# Editing a minibinder against a Dyadobacter site-specific integrase

The target was a site-specific integrase from Dyadobacter, possibly a single domain of it.

Target sequence: MKLEEEPLTKANCYTVEQITSSWGHREFLFEDEVQKLVDTACRSEVIKRASLFSVLTGLRFSDISTLDWSELRGQKGNYYIQFLIDKTGRAEFMPISDQAFGLLGQKGEGRVFKRLKYTQVNYILPEWLKDAEIDKHISFHCFQHTFATLQLLLGTDIVR

Starting minibinder: MRRILRRMYRITRRNIRRVKREIQRVKESKGDSEEKVKELIRLSRRLSRLQQLAYAIEIFLDQ

Predicted structure:
Amino acid sequence: MKLEEEPLTKANCYTVEQITSSWGHREFLFEDEVQKLVDTACRSEVIKRASLFSVLTGLRFSDISTLDWSELRGQKGNYYIQFLIDKTGRAEFMPISDQAFGLLGQKGEGRVFKRLKYTQVNYILPEWLKDAEIDKHISFHCFQHTFATLQLLLGTDIVR
Amino acid sequence: MRRILRRMYRITRRNIRRVKREIQRVKESKGDSEEKVKELIRLSRRLSRLQQLAYAIEIFLDQ
Repeated sequence: MKLEEEPLTKANCYTVEQITSSWGHREFLFEDEVQKLVDTACRSEVIKRASLFSVLTGLRFSDISTLDWSELRGQKGNYYIQFLIDKTGRAEFMPISDQAFGLLGQKGEGRVFKRLKYTQVNYILPEWLKDAEIDKHISFHCFQHTFATLQLLLGTDIVR
Repeated sequence: MRRILRRMYRITRRNIRRVKREIQRVKESKGDSEEKVKELIRLSRRLSRLQQLAYAIEIFLDQ
């Protein structure tokens, strides 16, 4: 039986430029800039992993810094995070890629990203960006913006 | 931009529901278990892509 999905063709009327400009003055990274960060050493391994995890999942710093190994479920090809949801009583699940799961490091107990503090991110991130030769003002929340931008570009059939 | 994003979100949420229903139908169907596993993997990957897109749209629409 064929799956009946509603196409997004009407929703694809925006160009790449329109999508990327929707952030106003907020910065984000293009895919090649993300690759530069991947290829560049960061003096804090935990900050590098947390930053790239945000790029791949869209999670905020507060979500990442409190992520617990007990919330991670699944197996190769089908990893996800199980969130506790609000007073409605429904559990929420967020799928994550195998690549994102691979950033979590060695499985353990408790917090996935131990001793991850925003104050450390504020001075380590600019050093890492400088070493990667990225001339942009990037704060940690820009990684979430990067995720959203890249997902819209991938999830739309945009023709210039 | 926000009007188009809200429309994209509604369409994406509808497609998520359709894929979830199809996953359930395949789980309950008769047939070869190897072919059911292949189809469930394909549908699960599609569901993941749709959920990621919906979340991305939520990020754009969030104030």

All structures and outcomes here are a model's predictions, and none has been checked by experiment.

## R46K and A56V

In the starting binder, R46 formed a salt bridge with target E5, and A56 sat against target A148 and Q151. Swapping them for lysine and valine was predicted to be very harmful. The model could no longer place the binder reliably. Valine may have crowded a space suited to alanine's methyl group, although the lysine could also have contributed.

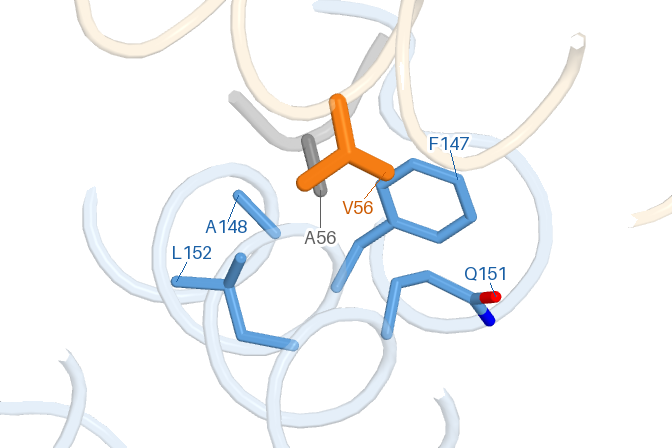
A56V is shown near target F147, A148, Q151 and L152, with the old side chain gray, the new one orange and target residues blue. Each close-up shows one of several predicted models, with close polar atoms joined by dashes; only those that persist from model to model count as bonds in the text.

## E22Y and A56T

This variant put tyrosine at binder E22, which touched target L3, and threonine at A56, beside target A148 and Q151. It came out far behind in the prediction, with no dependable binding position. Threonine branches close to the backbone, as valine does, so crowding was again plausible, though E22Y was not tested separately.

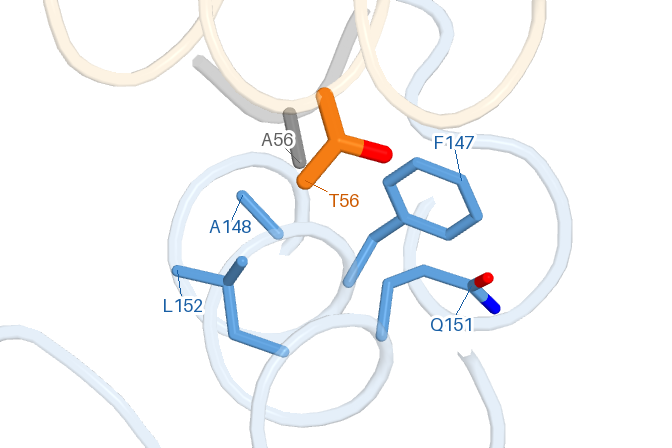
A56T is shown with target F147, A148, Q151 and L152.

## M1G, T12I and R46G

Binder M1 lay against target Y14 and S22, and its backbone hydrogen-bonded to Y14. Binder T12 grazed target L8, while R46 paired with target E5. With glycine at 1 and 46 and isoleucine at 12, predicted affinity was much lower and the placement uncertain. The glycines removed interacting side chains, and the one at 46 may also have loosened the second helix.

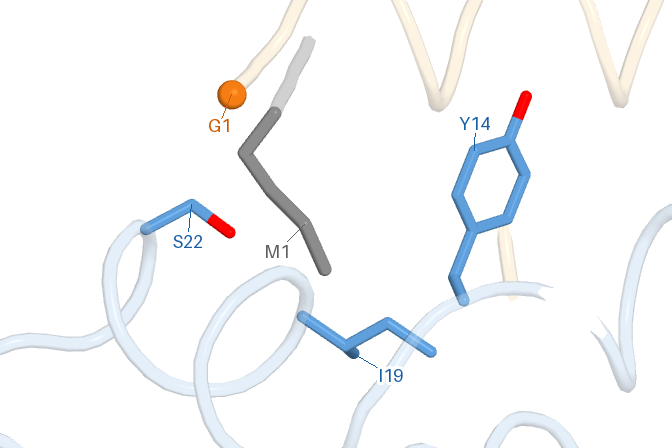
M1G is shown beside target Y14, I19 and S22.

## M8K, I59A and F60Q

Binder M8, which brushed target L8 and L152, became lysine. Alanine replaced I59, which rested on target Q144, F147 and A148, and glutamine replaced F60, which covered target W23, A148, T149 and L152. The predicted effect was strongly negative, and no convincing complex emerged. Losing neighboring hydrophobic side chains probably left this largely nonpolar surface poorly covered, but no single swap could be blamed.

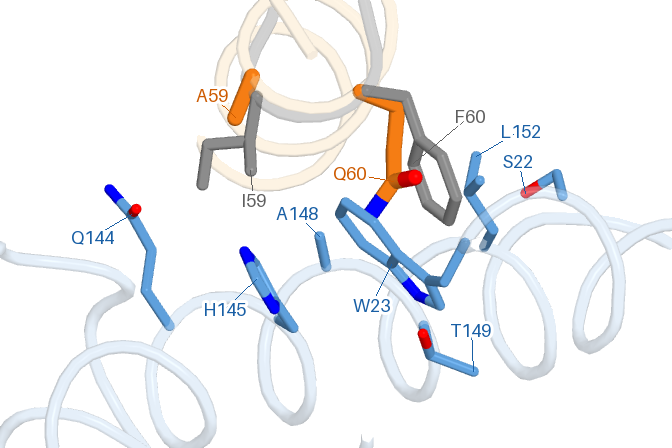
F60Q and I59A are overlaid on the parent's pose, near target W23, Q144, A148, T149 and L152.

## I11W and F60Y

Tryptophan replaced binder I11, next to target E6 and L8, and tyrosine replaced F60, in the patch around target W23 and L152. The variant came out behind in the prediction, and its docking was unresolved. Tyrosine's hydroxyl may have been unwelcome among nonpolar neighbors, or the tryptophan may have been too bulky.

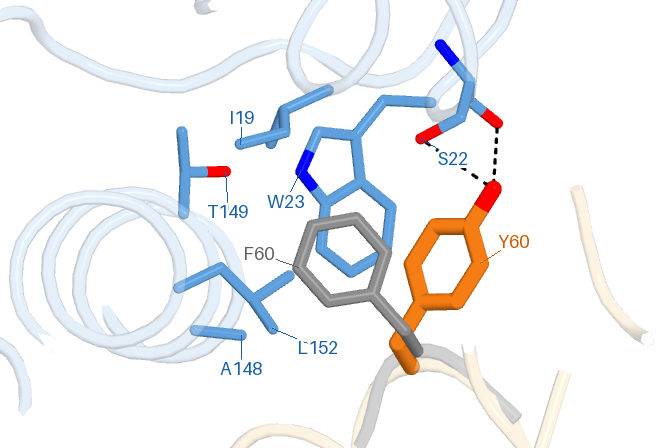
F60Y is shown among target I19, S22, W23, A148, T149 and L152.

## S44I

S44, on the binder's second helix, made only glancing contact with target N78. Swapping it for isoleucine was predicted to be harmless, but brought no clear gain. I44 settled against N78, and binder F60 picked up target S22. A hydrophobic contact with a polar loop residue apparently offered little, and the parent sequence kept its serine.

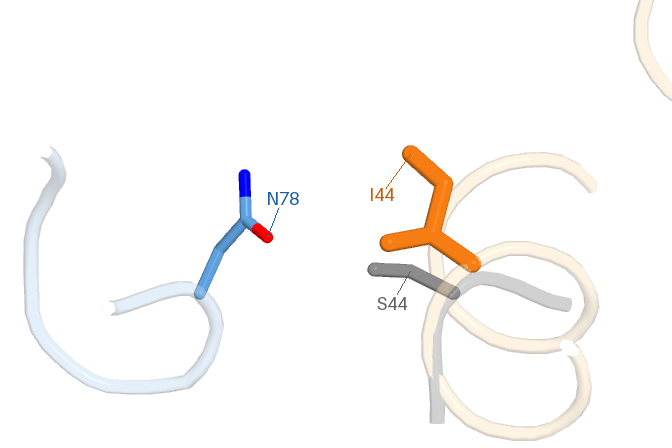
S44I is shown next to target N78.

## L53Y

Binder L53, also on the second helix, leaned on target L152. With tyrosine there, predicted affinity was higher. The ring kept L152 and also reached target L8, Q151 and G155, probably covering surface that leucine was too short to reach. This variant became the parent sequence.

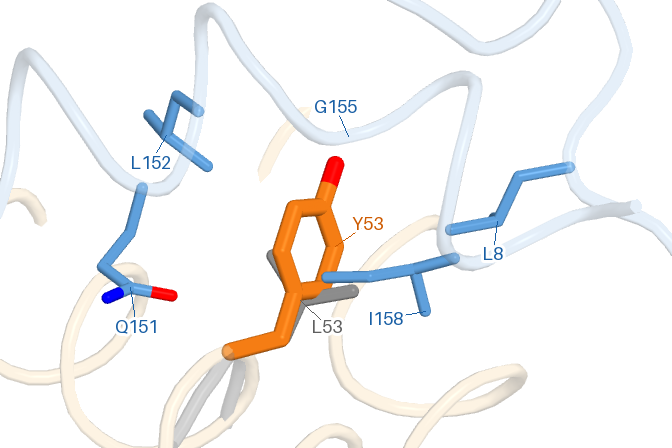
L53Y is shown with target L8, Q151, L152, G155 and I158.

## Y55K

Binder Y55 nestled against target G58, M94 and F147 and hydrogen-bonded to the backbone of G58. A swap to lysine was predicted to be severely harmful, leaving the binder without a well-defined position. As the only edit, it showed how much the prediction depended on this site. A flexible, charged chain probably could not replace a ring that combined nonpolar packing with a well-placed hydroxyl.

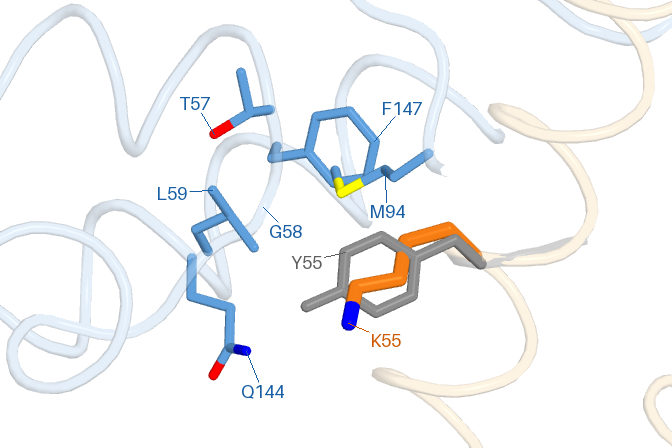
Y55K is shown near target G58, L59, M94 and F147.

## L5F and M8L

On the parent's first helix, L5 touched target Y14, and M8 touched target N12 and Y14. Swapping them for phenylalanine and leucine had a negative predicted effect. F5 left Y14 and only skimmed target I19, S22 and L152. Binder L8 contacted target Y14 and V159, and binder M1 gained target Q18. The ring may have fitted less snugly than leucine, though the swap at 8 could have mattered too.

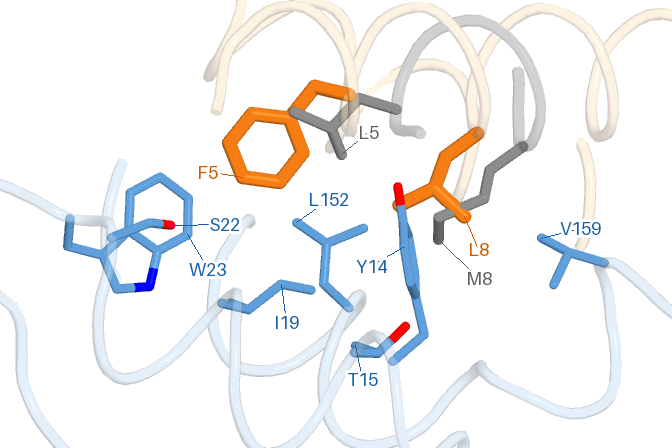
M8L and L5F are shown with target Y14, I19, S22, L152 and V159.

## L5I, R25V and A56G

Isoleucine replaced binder L5, beside target Y14, and valine replaced R25, which grazed the target's M1. Glycine replaced A56, against target A148 and Q151. Predicted affinity was lower.

I5 kept Y14 and added a backbone hydrogen bond to it, V25 had no lasting contact, and G56 only brushed target F147, A148 and Q151. Binder M1, I59 and Q63 gained contacts, but Y53 lost target L152 and F60 lost target A148 and T149. Alanine's methyl group may have helped seat the helix, though the accompanying swaps left this uncertain.

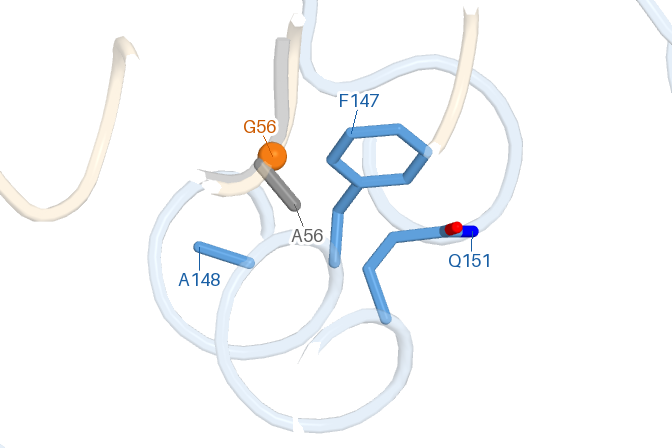
A56G is shown against target F147, A148 and Q151.

## R18K and A56V

Binder R18, which hydrogen-bonded to the backbone of target E4, became lysine, while A56, facing target A148 and Q151, became valine. The prediction put this variant far behind, with no trustworthy arrangement of the chains. Valine at 56 had now accompanied a large predicted loss with different partner swaps, strengthening the suspicion of crowding.

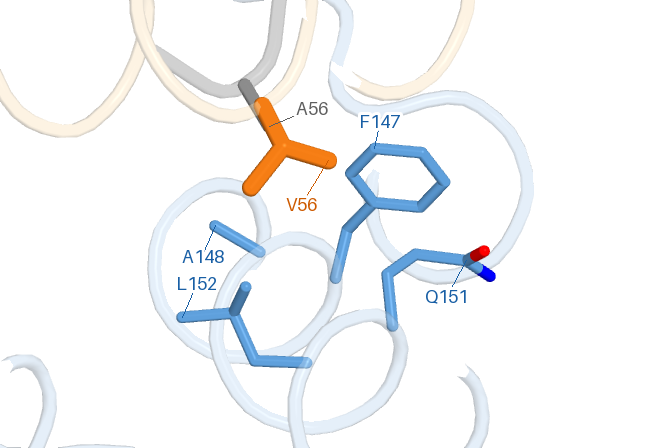
A56V is shown alongside target F147, A148, Q151 and L152.

## Y55M and Q63L

Methionine replaced binder Y55, at the site formed by target G58, M94 and F147, and leucine replaced the terminal Q63, which touched target W23. The pair was predicted to be harmful.

M55 retained tyrosine's neighbors and added target L59, but lost the hydrogen bond to G58, while L63 made no consistent contact. The binder shifted, with its Y53 trading target Q151 for T156 and its F60 losing target T149. Methionine seemed able to supply packing without tyrosine's polar anchor, although Q63L may have shared in the loss.

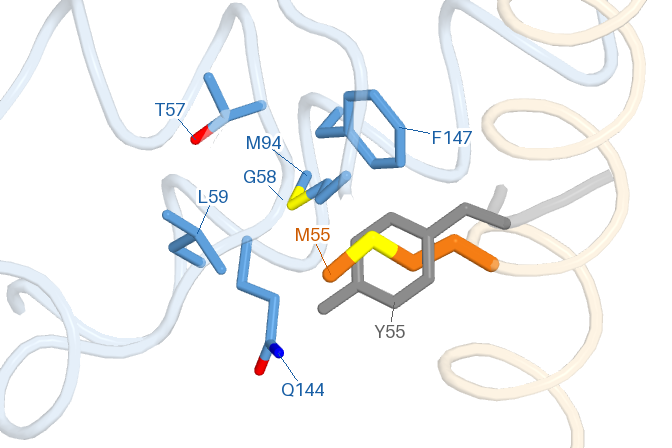
Y55M is shown with target G58, L59, M94 and F147.

## E22R and Y55T

This variant paired arginine at binder E22, next to target L3, with threonine at Y55, next to target G58, M94 and F147. Predicted affinity fell sharply, and the model found no settled binding mode. Threonine has a hydroxyl but was probably too short to reach G58 or fill the ring's space. The charge reversal at 22 remained a possible contributor.

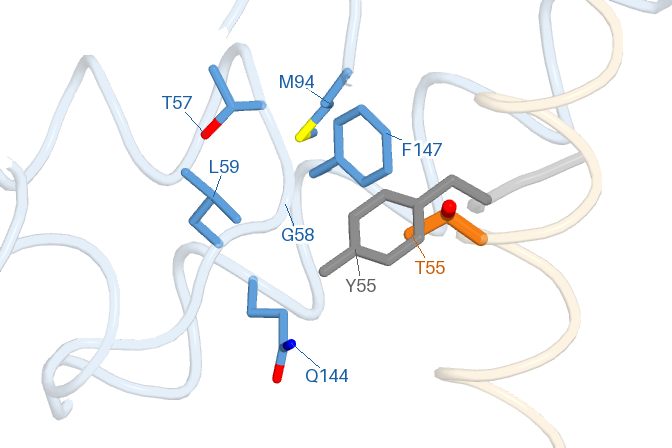
Y55T is shown near target G58, L59, M94 and F147.

## L5Y, L43R and R46E

Binder L5, against target Y14, became tyrosine, and L43, in faint contact with target L3, became arginine. R46, the partner of target E5, became glutamate. The predicted effect was negative.

Y5 kept Y14 and hydrogen-bonded to target S22, R43 found no stable partner, and E46 lay against target I158. Elsewhere, binder E22 lost target L3, while binder D62 gained a salt bridge to target R60. The new contacts may not have repaid the lost salt bridge to E5, but they did not settle the cause.

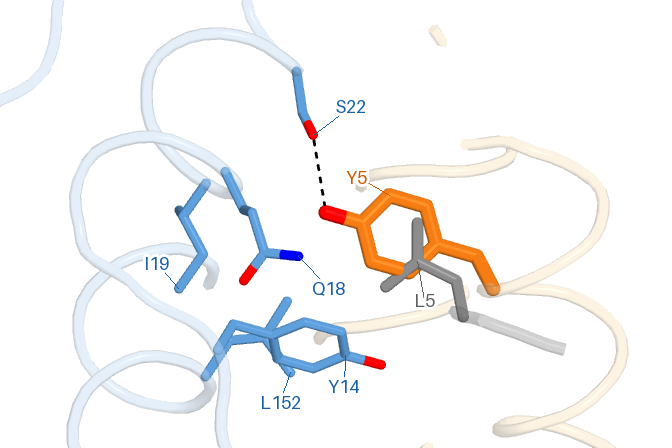
L5Y is shown among target Y14, Q18, I19, S22 and L152.

## I4R, I11R and Q52W

Arginines replaced binder I4, which touched target Y14, and I11, which touched target E6 and L8. Tryptophan replaced Q52, which only skimmed target P95, I96, S97, F147 and Q151. The variant came out far ahead in the prediction and became the parent sequence.

W52 lay against target P95, I96 and S97 and hydrogen-bonded to the backbone of P95. R4 kept Y14 and hydrogen-bonded to the backbone of target C13, while R11 hydrogen-bonded to target N12 and contacted I158. Both arginine and tryptophan combine a sizeable packing surface with hydrogen-bond donors, which plausibly suited these partly polar sites. Their individual contributions were not separated.

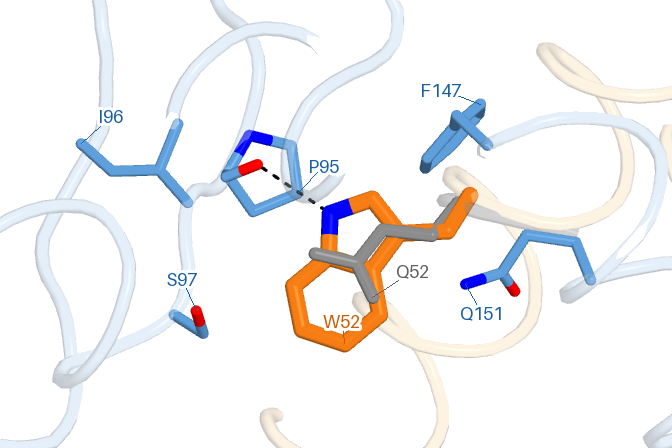
Q52W is shown with target P95, I96, S97, F147 and Q151.

## M1L, L5A and R46K

In the new parent, binder M1 contacted target Y14, Q18 and S22, L5 rested on Y14, and R46 hydrogen-bonded to the backbone of target D157 and R160. Swapping them for leucine, alanine and lysine, respectively, was predicted to be highly harmful, and the binder's location became uncertain. The shorter side chains may have uncovered Y14, and lysine may have lacked arginine's hydrogen-bonding reach.

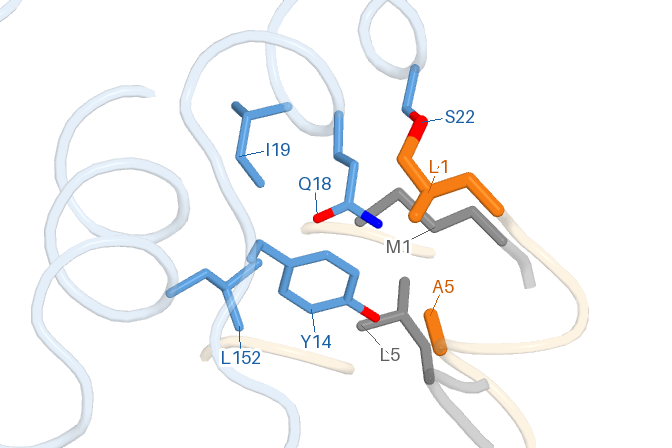
M1L and L5A are shown beside target Y14, Q18, I19, S22 and L152.

## A56F

Phenylalanine alone replaced binder A56, which still faced target A148 and Q151. Predicted affinity was far lower, and no credible complex formed in the model. This isolated swap supported the view that the helices met too closely here for a large side chain. Together with the valine, threonine and glycine variants, it suggested a space just big enough for a methyl group.

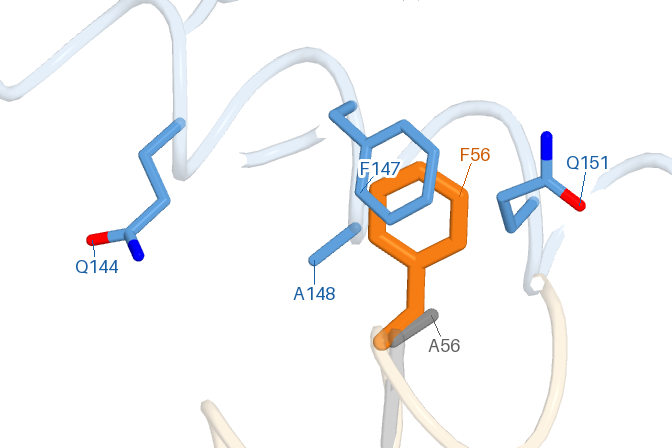
A56F is overlaid on the parent's pose, near target Q144, F147, A148 and Q151.

## M8D and Q63N

Aspartate replaced binder M8, which now touched target N12 and I158. Asparagine replaced Q63, which contacted target W23 and R26 and hydrogen-bonded to R26. These swaps were predicted to be helpful, and both were kept.

D8 hydrogen-bonded to target Y14, while N63 stayed against W23 and bonded to R26 through its backbone. Binder N15 also gained packing and a hydrogen bond with the backbone of target V159. Aspartate may have suited this site by accepting a hydrogen bond from Y14, but either swap could have driven the gain.

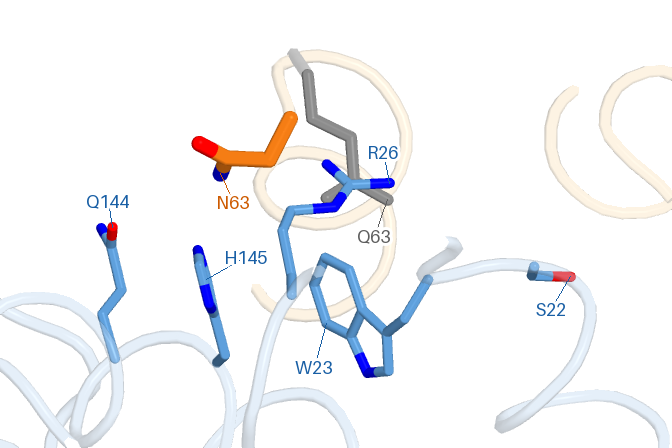
Q63N is shown with target S22, W23, R26, Q144 and H145.

## The resulting design

The best design carried I4R, M8D, I11R, Q52W, L53Y and Q63N. It came out far ahead of the start in the prediction, with a confidently modelled interface.

Final sequence: MRRRLRRDYRRTRRNIRRVKREIQRVKESKGDSEEKVKELIRLSRRLSRLQWYAYAIEIFLDN

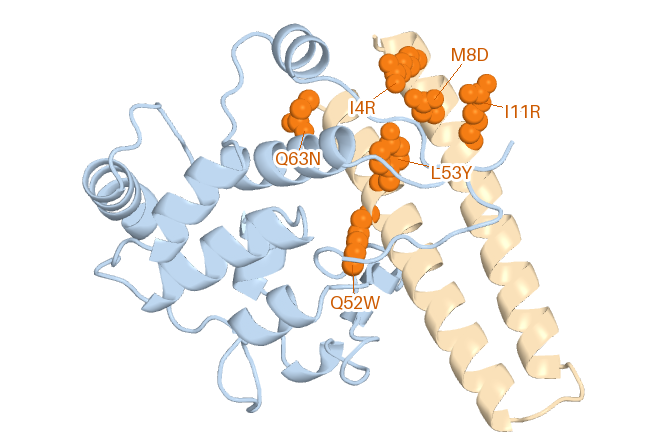
The whole final complex is shown with the target pale blue, the binder pale orange and the side chains that differ from the start as orange spheres.

## What the target wants from a binder

The predictions favored a closely fitted second helix. Binder Y55 supplied a ring against target M94 and F147 and a hydrogen bond to G58, while A56 fitted the tight space at target A148 and Q151. Hydrophobic I59 and F60 covered the adjoining surface, from target F147 to W23 and L152. Large aromatics extended the interface, with Y53 along target Q151, L152, G155 and T156, and W52 over target P95 to S97. The evidence was most direct at 53, 55 and 56, where single swaps were tested.

Around target Y14, the predictions favored nonpolar M1 and L5 on the binder, alongside hydrogen-bonding R4 and D8. Binder N15 and R46 bonded to the target backbone at V159 and D157, and N63 met target W23 and R26. Binder R11 rested on target I158 but ended up near the like charge of target R160, so its own value was uncertain.

The predictions argued most clearly against bulk at 56 and lysine at 55. Combined swaps also cautioned against other replacements at either site, shrinking 59, making 60 more polar, or replacing M1, L5 or R46. Extra contact alone, as at 44, did not raise predicted affinity.